Biochemist: The target is a tRNA-binding domain-containing protein: MRVGVVADAQEFPEARRPAYRLWIDFGPLGVKRSSAQITHRYRPADLIGRSVVAVVNFPPKRIGPFVSEVLVLGAWNDAGEVILLHPDAPVAPGSKIG

The starting antibody Fv, numbered sequentially along its heavy (H:) and light (L:) chains, is: VH: QVQLQESGPGLVKPSETLSLTCTVSGFSIKLASWHWVRQAPGKGLEWLGVIFHEGDAAYNTPFTSRLTISVDTSKNQFSLKLSSVTAADTAVYYCARHYNFAMDHWGQGTLVTVSS VL: EIVLTQSPDFQSVTPKEKVTITCRASQSIVRILHWYQQKPDQSPKLLIKHASTLESGIPSRFSGSGSGTDFTLTINSLEAEDAATYYCQQTLERPWTFGQGTKLEIK

A model of the two together, with the target as the first chain:
Amino acid sequence: MRVGVVADAQEFPEARRPAYRLWIDFGPLGVKRSSAQITHRYRPADLIGRSVVAVVNFPPKRIGPFVSEVLVLGAWNDAGEVILLHPDAPVAPGSKIG
Amino acid sequence: QVQLQESGPGLVKPSETLSLTCTVSGFSIKLASWHWVRQAPGKGLEWLGVIFHEGDAAYNTPFTSRLTISVDTSKNQFSLKLSSVTAADTAVYYCARHYNFAMDHWGQGTLVTVSS
Amino acid sequence: EIVLTQSPDFQSVTPKEKVTITCRASQSIVRILHWYQQKPDQSPKLLIKHASTLESGIPSRFSGSGSGTDFTLTINSLEAEDAATYYCQQTLERPWTFGQGTKLEIK
Repeated sequence: MRVGVVADAQEFPEARRPAYRLWIDFGPLGVKRSSAQITHRYRPADLIGRSVVAVVNFPPKRIGPFVSEVLVLGAWNDAGEVILLHPDAPVAPGSKIG
Repeated sequence: QVQLQESGPGLVKPSETLSLTCTVSGFSIKLASWHWVRQAPGKGLEWLGVIFHEGDAAYNTPFTSRLTISVDTSKNQFSLKLSSVTAADTAVYYCARHYNFAMDHWGQGTLVTVSS
Repeated sequence: EIVLTQSPDFQSVTPKEKVTITCRASQSIVRILHWYQQKPDQSPKLLIKHASTLESGIPSRFSGSGSGTDFTLTINSLEAEDAATYYCQQTLERPWTFGQGTKLEIK
């Protein structure tokens, strides 16, 4: 697992469930793509510049015209909405989770 | 506040190794990724490679056999070695910080001339 | 490798004019494109990241737009201090690449 910073976020109308397309900067690992079902609490503009935690050794998965390369992690609140994980203080993009 | 400064010899003979160090102050090298970019006289910018503080590096394709980038976290420094240089390697060499998607801080640059 | 092609290579401009510089990518880079300014004998300076986000401390006369393969840097009401070479850069896919540069001179 590594920390990334969201570089871009877009609507994903081709997804079967409500989701965003994310492009996430992992520093030296480059930018990776992710499909994330986080539409309940987040808007695309709120995601840009946000640190996230992702599984980066995940097999690529095609979802329509989009390839998801990493899995962004979150927890569910009492309302069943996904709350994103992030470091509580700044860390370099691409940092390992220990 | 964040400052990057390149240091090393300004003259290198053909076939020898070009060696540069970038010293980072005002920011922990552990918090970003670190790049080398060069610019031949009168030409554009050429990305050479990147290193992360844990030693992960990536290089531009033409340089994979000649270029080594290393990091010393105890000194807050990272370094470049380019072997088997020719006159085509004469350039201004910049170090830069990659933070929040782009190279937001650059060193002043140092000219390295390859001449016999 | 993603090639970035800038246009024009060179432009001589009058103060207070609107200036437009374009950058075309050889394949889609979404919005993961950045603009730098390099004044003579100086290091590059970040102007704009993610196609359109103005870096802190950069004058508002600079703006960026575009997505996919076609991107534009605009300088509204050019000032004499804007004489420089401008570079676009993509960081979507390694190797990271720069455009060849656009040199602006003031008449």

All structures and binding outcomes here are computed predictions, not measurements.

Does proline in place of L:Val30 weaken or strengthen the grip on the target?

Structural biologist: It greatly strengthens the predicted grip, and this mutant becomes the running best. In CDR-L1, valine rests against target Trp23, while proline lies against both Trp23 and Asp8. Neighbouring L:Arg31 gains a backbone hydrogen bond to that aspartate, so the rigid ring may hold the loop in a helpful shape.

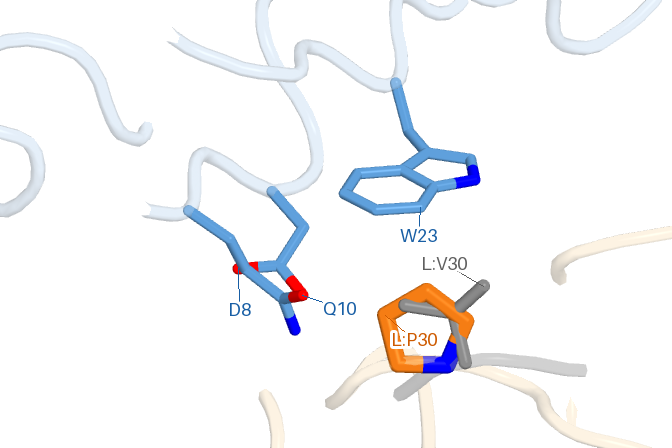
Proline (orange) in place of L:Val30 (gray), with target Asp8, Gln10 and Trp23 in blue. Each close-up shows one of several predicted models, with close polar atoms joined by dashes; the text goes by what most predictions agree on, which may be fewer bonds.

Biochemist: Good or bad for binding: lysine in place of L:Ile32?

Structural biologist: Very bad, by prediction. This CDR-L1 isoleucine fits against target Ala7, Asp8 and Trp23, and with lysine the antibody cannot be placed reliably. Despite the nearby aspartate, the spot probably needs nonpolar packing more than a positive charge.

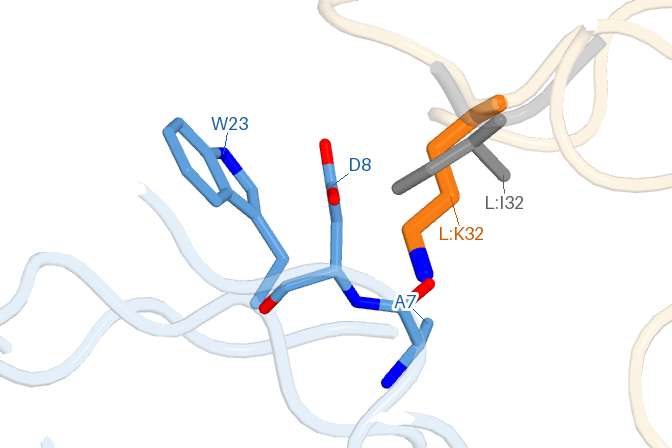
Lysine in place of L:Ile32, overlaid on the earlier pose, with target Ala7, Asp8 and Trp23.

Biochemist: What happens to binding with histidine in place of L:Pro30?

Structural biologist: It is predicted to stay about level, so proline remains. The pose shifts, but histidine still lies against target Asp8 and Trp23 and adds a hydrogen bond to the aspartate. Either ring seems able to cover this patch.

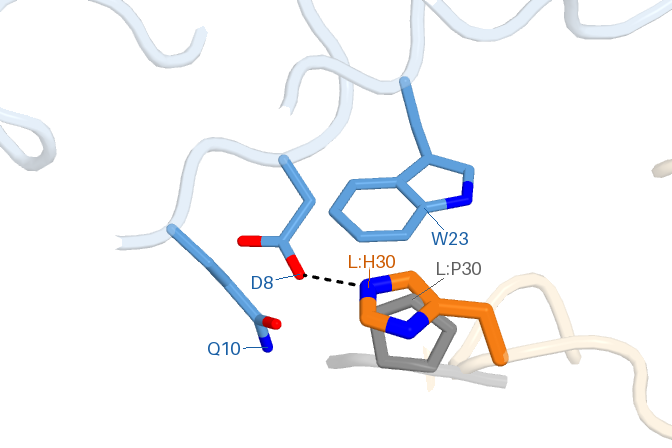
Histidine in place of L:Pro30, with target Asp8, Gln10 and Trp23.

Biochemist: Would asparagine in place of L:His50 be preferred over the running best?

Structural biologist: No, the running best is expected to bind better. In CDR-L2, histidine hydrogen-bonds to target Asp8 and the Ala7 backbone, and leans on Asp8 and Ile48. Asparagine only grazes Ala7, probably being too short to bridge those residues.

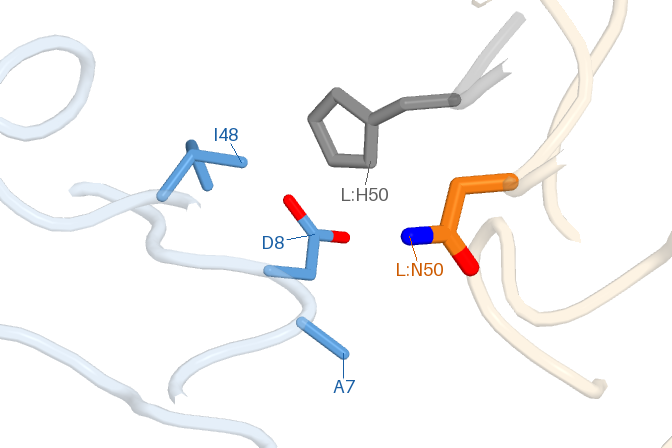
Asparagine in place of L:His50, with target Ala7, Asp8 and Ile48.

Biochemist: Is binding worse or better with asparagine in place of L:Pro30 and lysine in place of L:Arg31?

Structural biologist: Far worse in the prediction, and the pose moves. Arginine makes a salt bridge and a backbone hydrogen bond with target Asp8, and also bonds to the Ala9 backbone. Lysine keeps the charge but scarcely reaches Asp8. Asparagine stays against target Trp23 and hydrogen-bonds to Asp8 and Gln10. Losing arginine's network is a plausible cause, though neither mutation is tested alone.

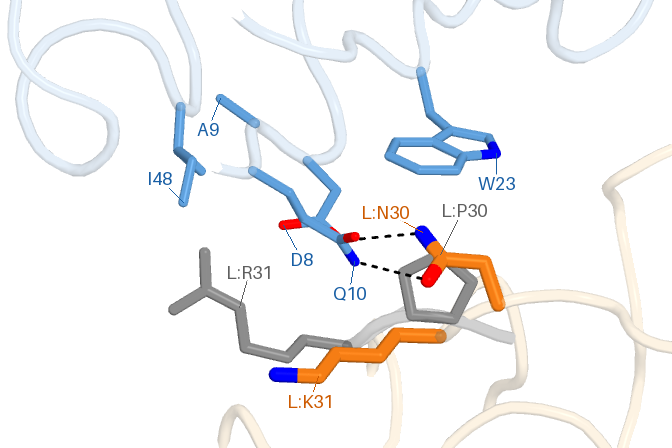
Asparagine and lysine in place of L:Pro30 and L:Arg31, with target Asp8, Ala9, Gln10 and Trp23.

Biochemist: Does tyrosine in place of L:Ile32 weaken or strengthen the grip?

Structural biologist: It sharply weakens the modelled grip. Isoleucine's fit against target Ala7, Asp8 and Trp23 gives way to no dependable bound arrangement. Since lysine fares similarly, I infer that this site suits a compact, nonpolar side chain.

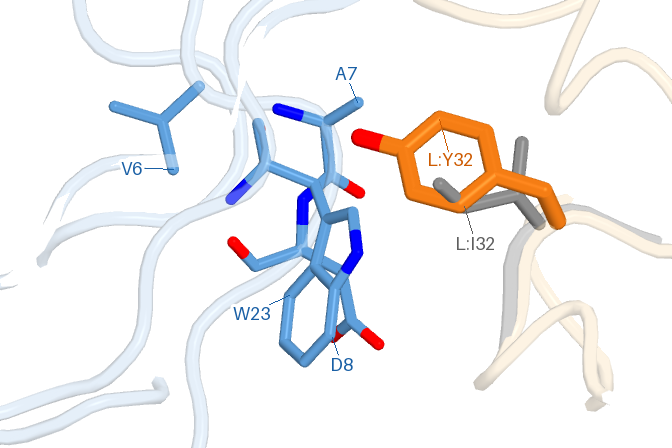
Tyrosine in place of L:Ile32, overlaid on the earlier pose, with target Ala7, Asp8 and Trp23.

Biochemist: Good or bad for binding: histidine in place of L:Arg94?

Structural biologist: Bad, as computed. Arginine reaches from CDR-L3 to hydrogen-bond with the backbone of Pro28, in a target loop. Histidine merely brushes target Pro28 and Gly30, and presumably lacks the reach for that bond.

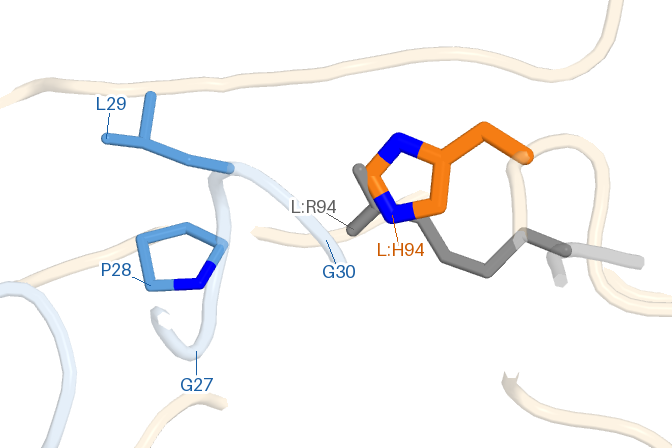
Histidine in place of L:Arg94, with target Gly27, Pro28, Leu29 and Gly30.

Biochemist: What happens to binding with methionine in place of H:Leu31?

Structural biologist: It is predicted to go down. This CDR-H1 leucine only skims target Pro90, Val91 and Ala92, whereas methionine settles against Val91, so the local contacts don't explain the drop. Among the changes elsewhere, L:Arg31 loses its bond to the target Ala9 backbone, which may contribute.

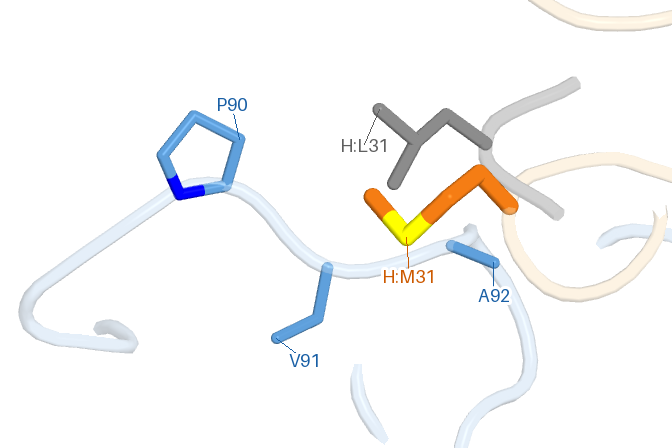
Methionine in place of H:Leu31, with target Pro90, Val91 and Ala92.

Biochemist: Would lysine in place of L:Thr91 be preferred over the running best?

Structural biologist: No, the running best is predicted to bind far better. Both side chains at this CDR-L3 position hardly meet target Val31, so direct contacts give no explanation. L:Ile32 does lose its contact with target Asp8, hinting that the long, charged lysine disturbs nearby loops.

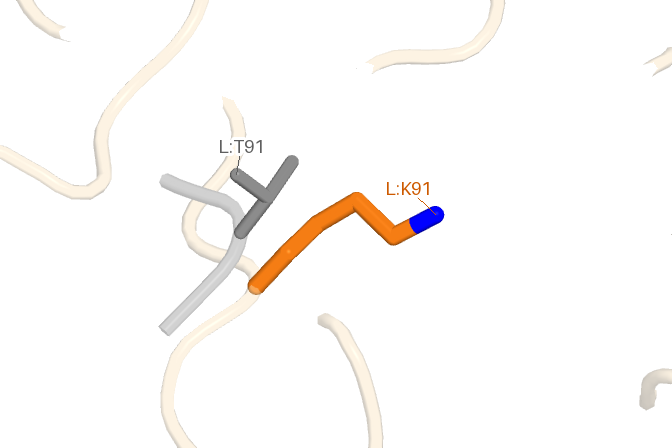
Lysine in place of L:Thr91, with no target residue close enough to be drawn.

Biochemist: Is binding worse or better with leucine in place of L:Pro30?

Structural biologist: Much worse, as modelled. Proline sits against target Asp8 and Trp23, but leucine yields no trustworthy placement of the antibody. Hydrophobicity alone seems insufficient here, and the rings of proline and histidine may fit better than branched valine or leucine.

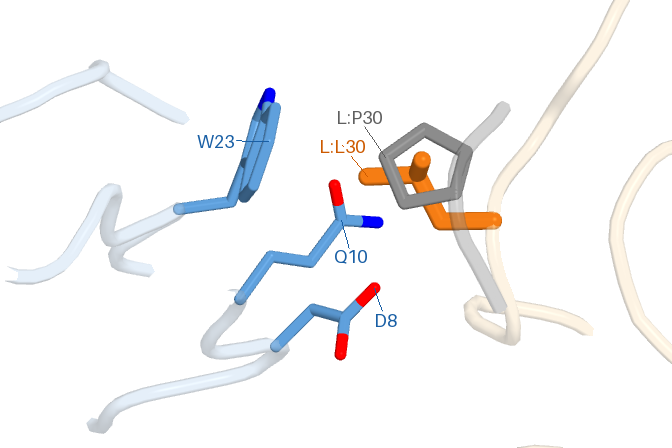
Leucine in place of L:Pro30, with target Asp8, Gln10 and Trp23.

Biochemist: Does tryptophan in place of H:Phe101 weaken or strengthen the grip?

Structural biologist: It weakens the predicted grip. In CDR-H3, phenylalanine lies against target Ala7, Ile48 and Gly49. Tryptophan keeps the latter two but loses Ala7, suggesting that the larger ring fits this surface less well.

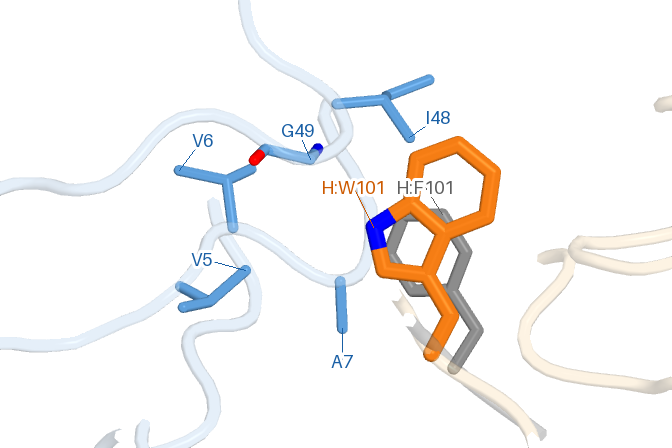
Tryptophan in place of H:Phe101, with target Ala7, Ile48 and Gly49.

Biochemist: Good or bad for binding: threonine in place of H:Glu54?

Structural biologist: Good, by prediction, and it joins L:Pro30 in the running best. The CDR-H2 glutamate has no stable target contact in the preceding design, and threonine only brushes target Pro28. However, L:Arg94 gains a hydrogen bond to the target Gly27 backbone. The benefit may be indirect, with a small, neutral residue letting that target loop sit better.

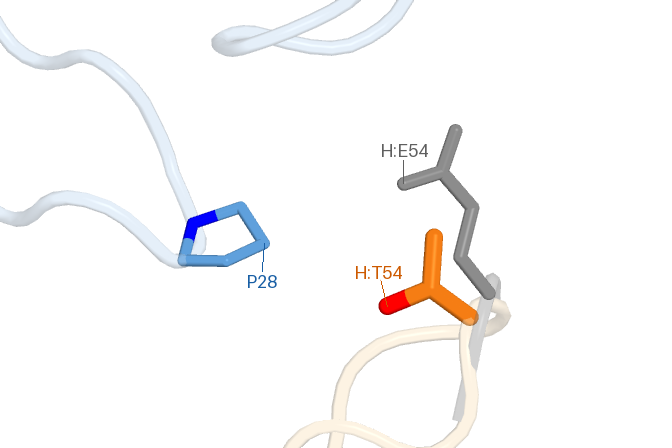
Threonine in place of H:Glu54, with target Pro28.

Biochemist: What happens to binding with tyrosine in place of H:Phe52 and valine in place of H:Phe101?

Structural biologist: It is expected to go up, and both mutations enter the running best. In CDR-H2, tyrosine keeps the ring's contact with target Gly27 and Pro28 and adds a hydrogen bond to the Gly27 backbone. Valine gives up phenylalanine's packing, only skimming target Val6, Ile48 and Gly49. Meanwhile, L:His50 trades its bond to target Ala7 for packing against Asp8. The new hydroxyl is an appealing explanation, but the credit belongs to the pair.

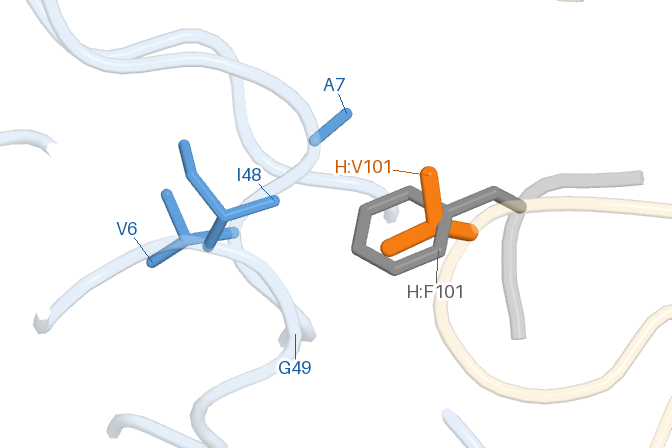
Valine in place of H:Phe101, with target Val6, Ala7, Ile48 and Gly49.

Biochemist: Would arginine in place of H:Tyr52, with phenylalanine in place of H:Tyr99, be preferred over the running best?

Structural biologist: No, the running best has far better computed binding. Arginine still meets target Pro28 and bonds to the Gly94 backbone, but it loses the Gly27 bond and brings positive charge near target Arg2. In CDR-H3, tyrosine's faint contact with target Pro90 disappears with phenylalanine. Repulsion and the lost bond could both matter, though the two mutations' effects cannot be separated.

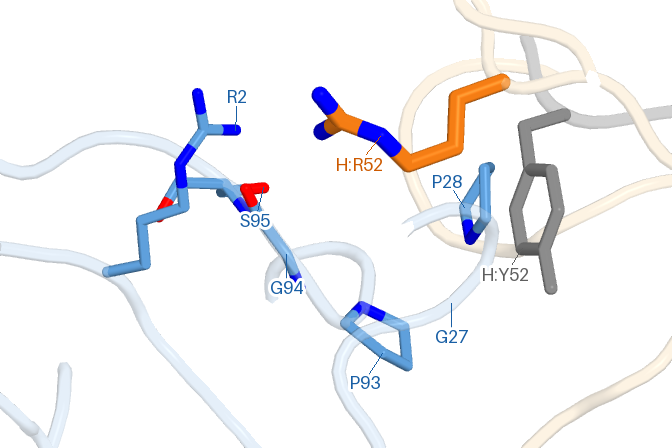
Arginine in place of H:Tyr52, with target Arg2, Gly27, Pro28 and Gly94.

Biochemist: Is binding worse or better with serine in place of H:Thr54?

Structural biologist: Neither; predicted binding is about the same, and threonine stays. Both just graze target Pro28, so threonine's methyl group appears to matter little.

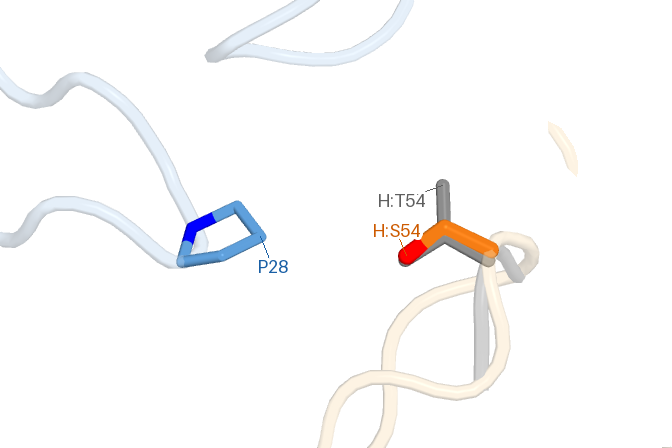
Serine in place of H:Thr54, with target Pro28.

Biochemist: Do isoleucine in place of H:Asp56 and arginine in place of H:Asn100 weaken or strengthen the grip?

Structural biologist: The modelled grip is essentially unchanged, so neither is kept. In CDR-H2, isoleucine rests on target Pro28 as aspartate does. In CDR-H3, asparagine lightly touches target Val5 and Gly49, while arginine hydrogen-bonds to the Gly49 backbone. An added bond need not bring a net gain.

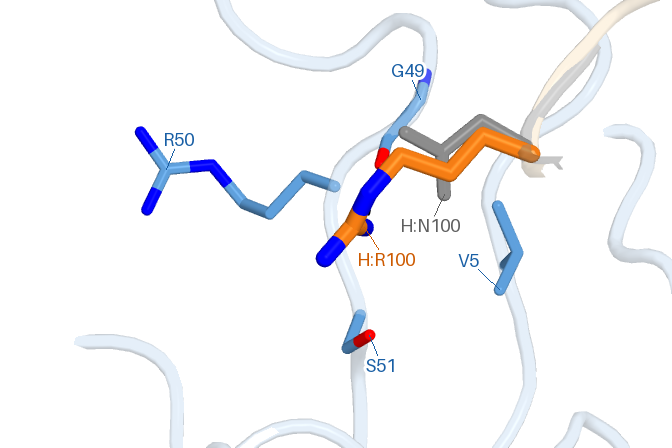
Arginine in place of H:Asn100, with target Val5, Gly49, Arg50 and Ser51.

Biochemist: Which design ranks best overall?

Structural biologist: The one carrying L:Pro30, H:Tyr52, H:Thr54 and H:Val101. It has a confidently modelled interface and is predicted to bind far better than the start. Its sequence is: VH: QVQLQESGPGLVKPSETLSLTCTVSGFSIKLASWHWVRQAPGKGLEWLGVIYHTGDAAYNTPFTSRLTISVDTSKNQFSLKLSSVTAADTAVYYCARHYNVAMDHWGQGTLVTVSS VL: EIVLTQSPDFQSVTPKEKVTITCRASQSIPRILHWYQQKPDQSPKLLIKHASTLESGIPSRFSGSGSGTDFTLTINSLEAEDAATYYCQQTLERPWTFGQGTKLEIK

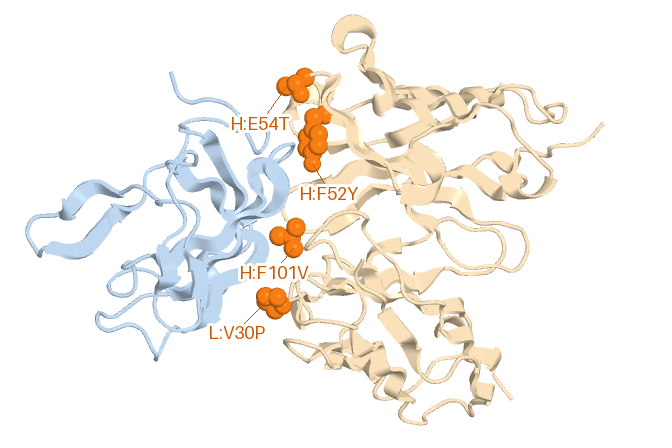
The whole final complex, with the target pale blue, the binder pale orange and side chains that differ from the start as orange spheres.

Biochemist: What does this target want from a binder?

Structural biologist: The predictions favor a close fit at two patches. Around target Asp8 and Trp23, they favor proline or histidine at L:30, compact nonpolar L:Ile32, and the hydrogen-bonding side chains of L:Arg31 and L:His50. Framework L:Ser67 also bonds to target Gln10, and L:Leu92 rests on target Val31.

At the target's Gly27 and Pro28 loop, they favor side chains that can reach its backbone, namely H:Tyr52 and L:Arg94, with a small, neutral residue at H:54. The tyrosine's advantage is seen only alongside H:Val101.

They disfavor leucine at L:30, lysine or tyrosine at L:32, asparagine at L:50, lysine at L:91, histidine at L:94, methionine at H:31 and tryptophan at H:101. Paired mutations also suggest avoiding lysine at L:31 and positive charge beside target Arg2.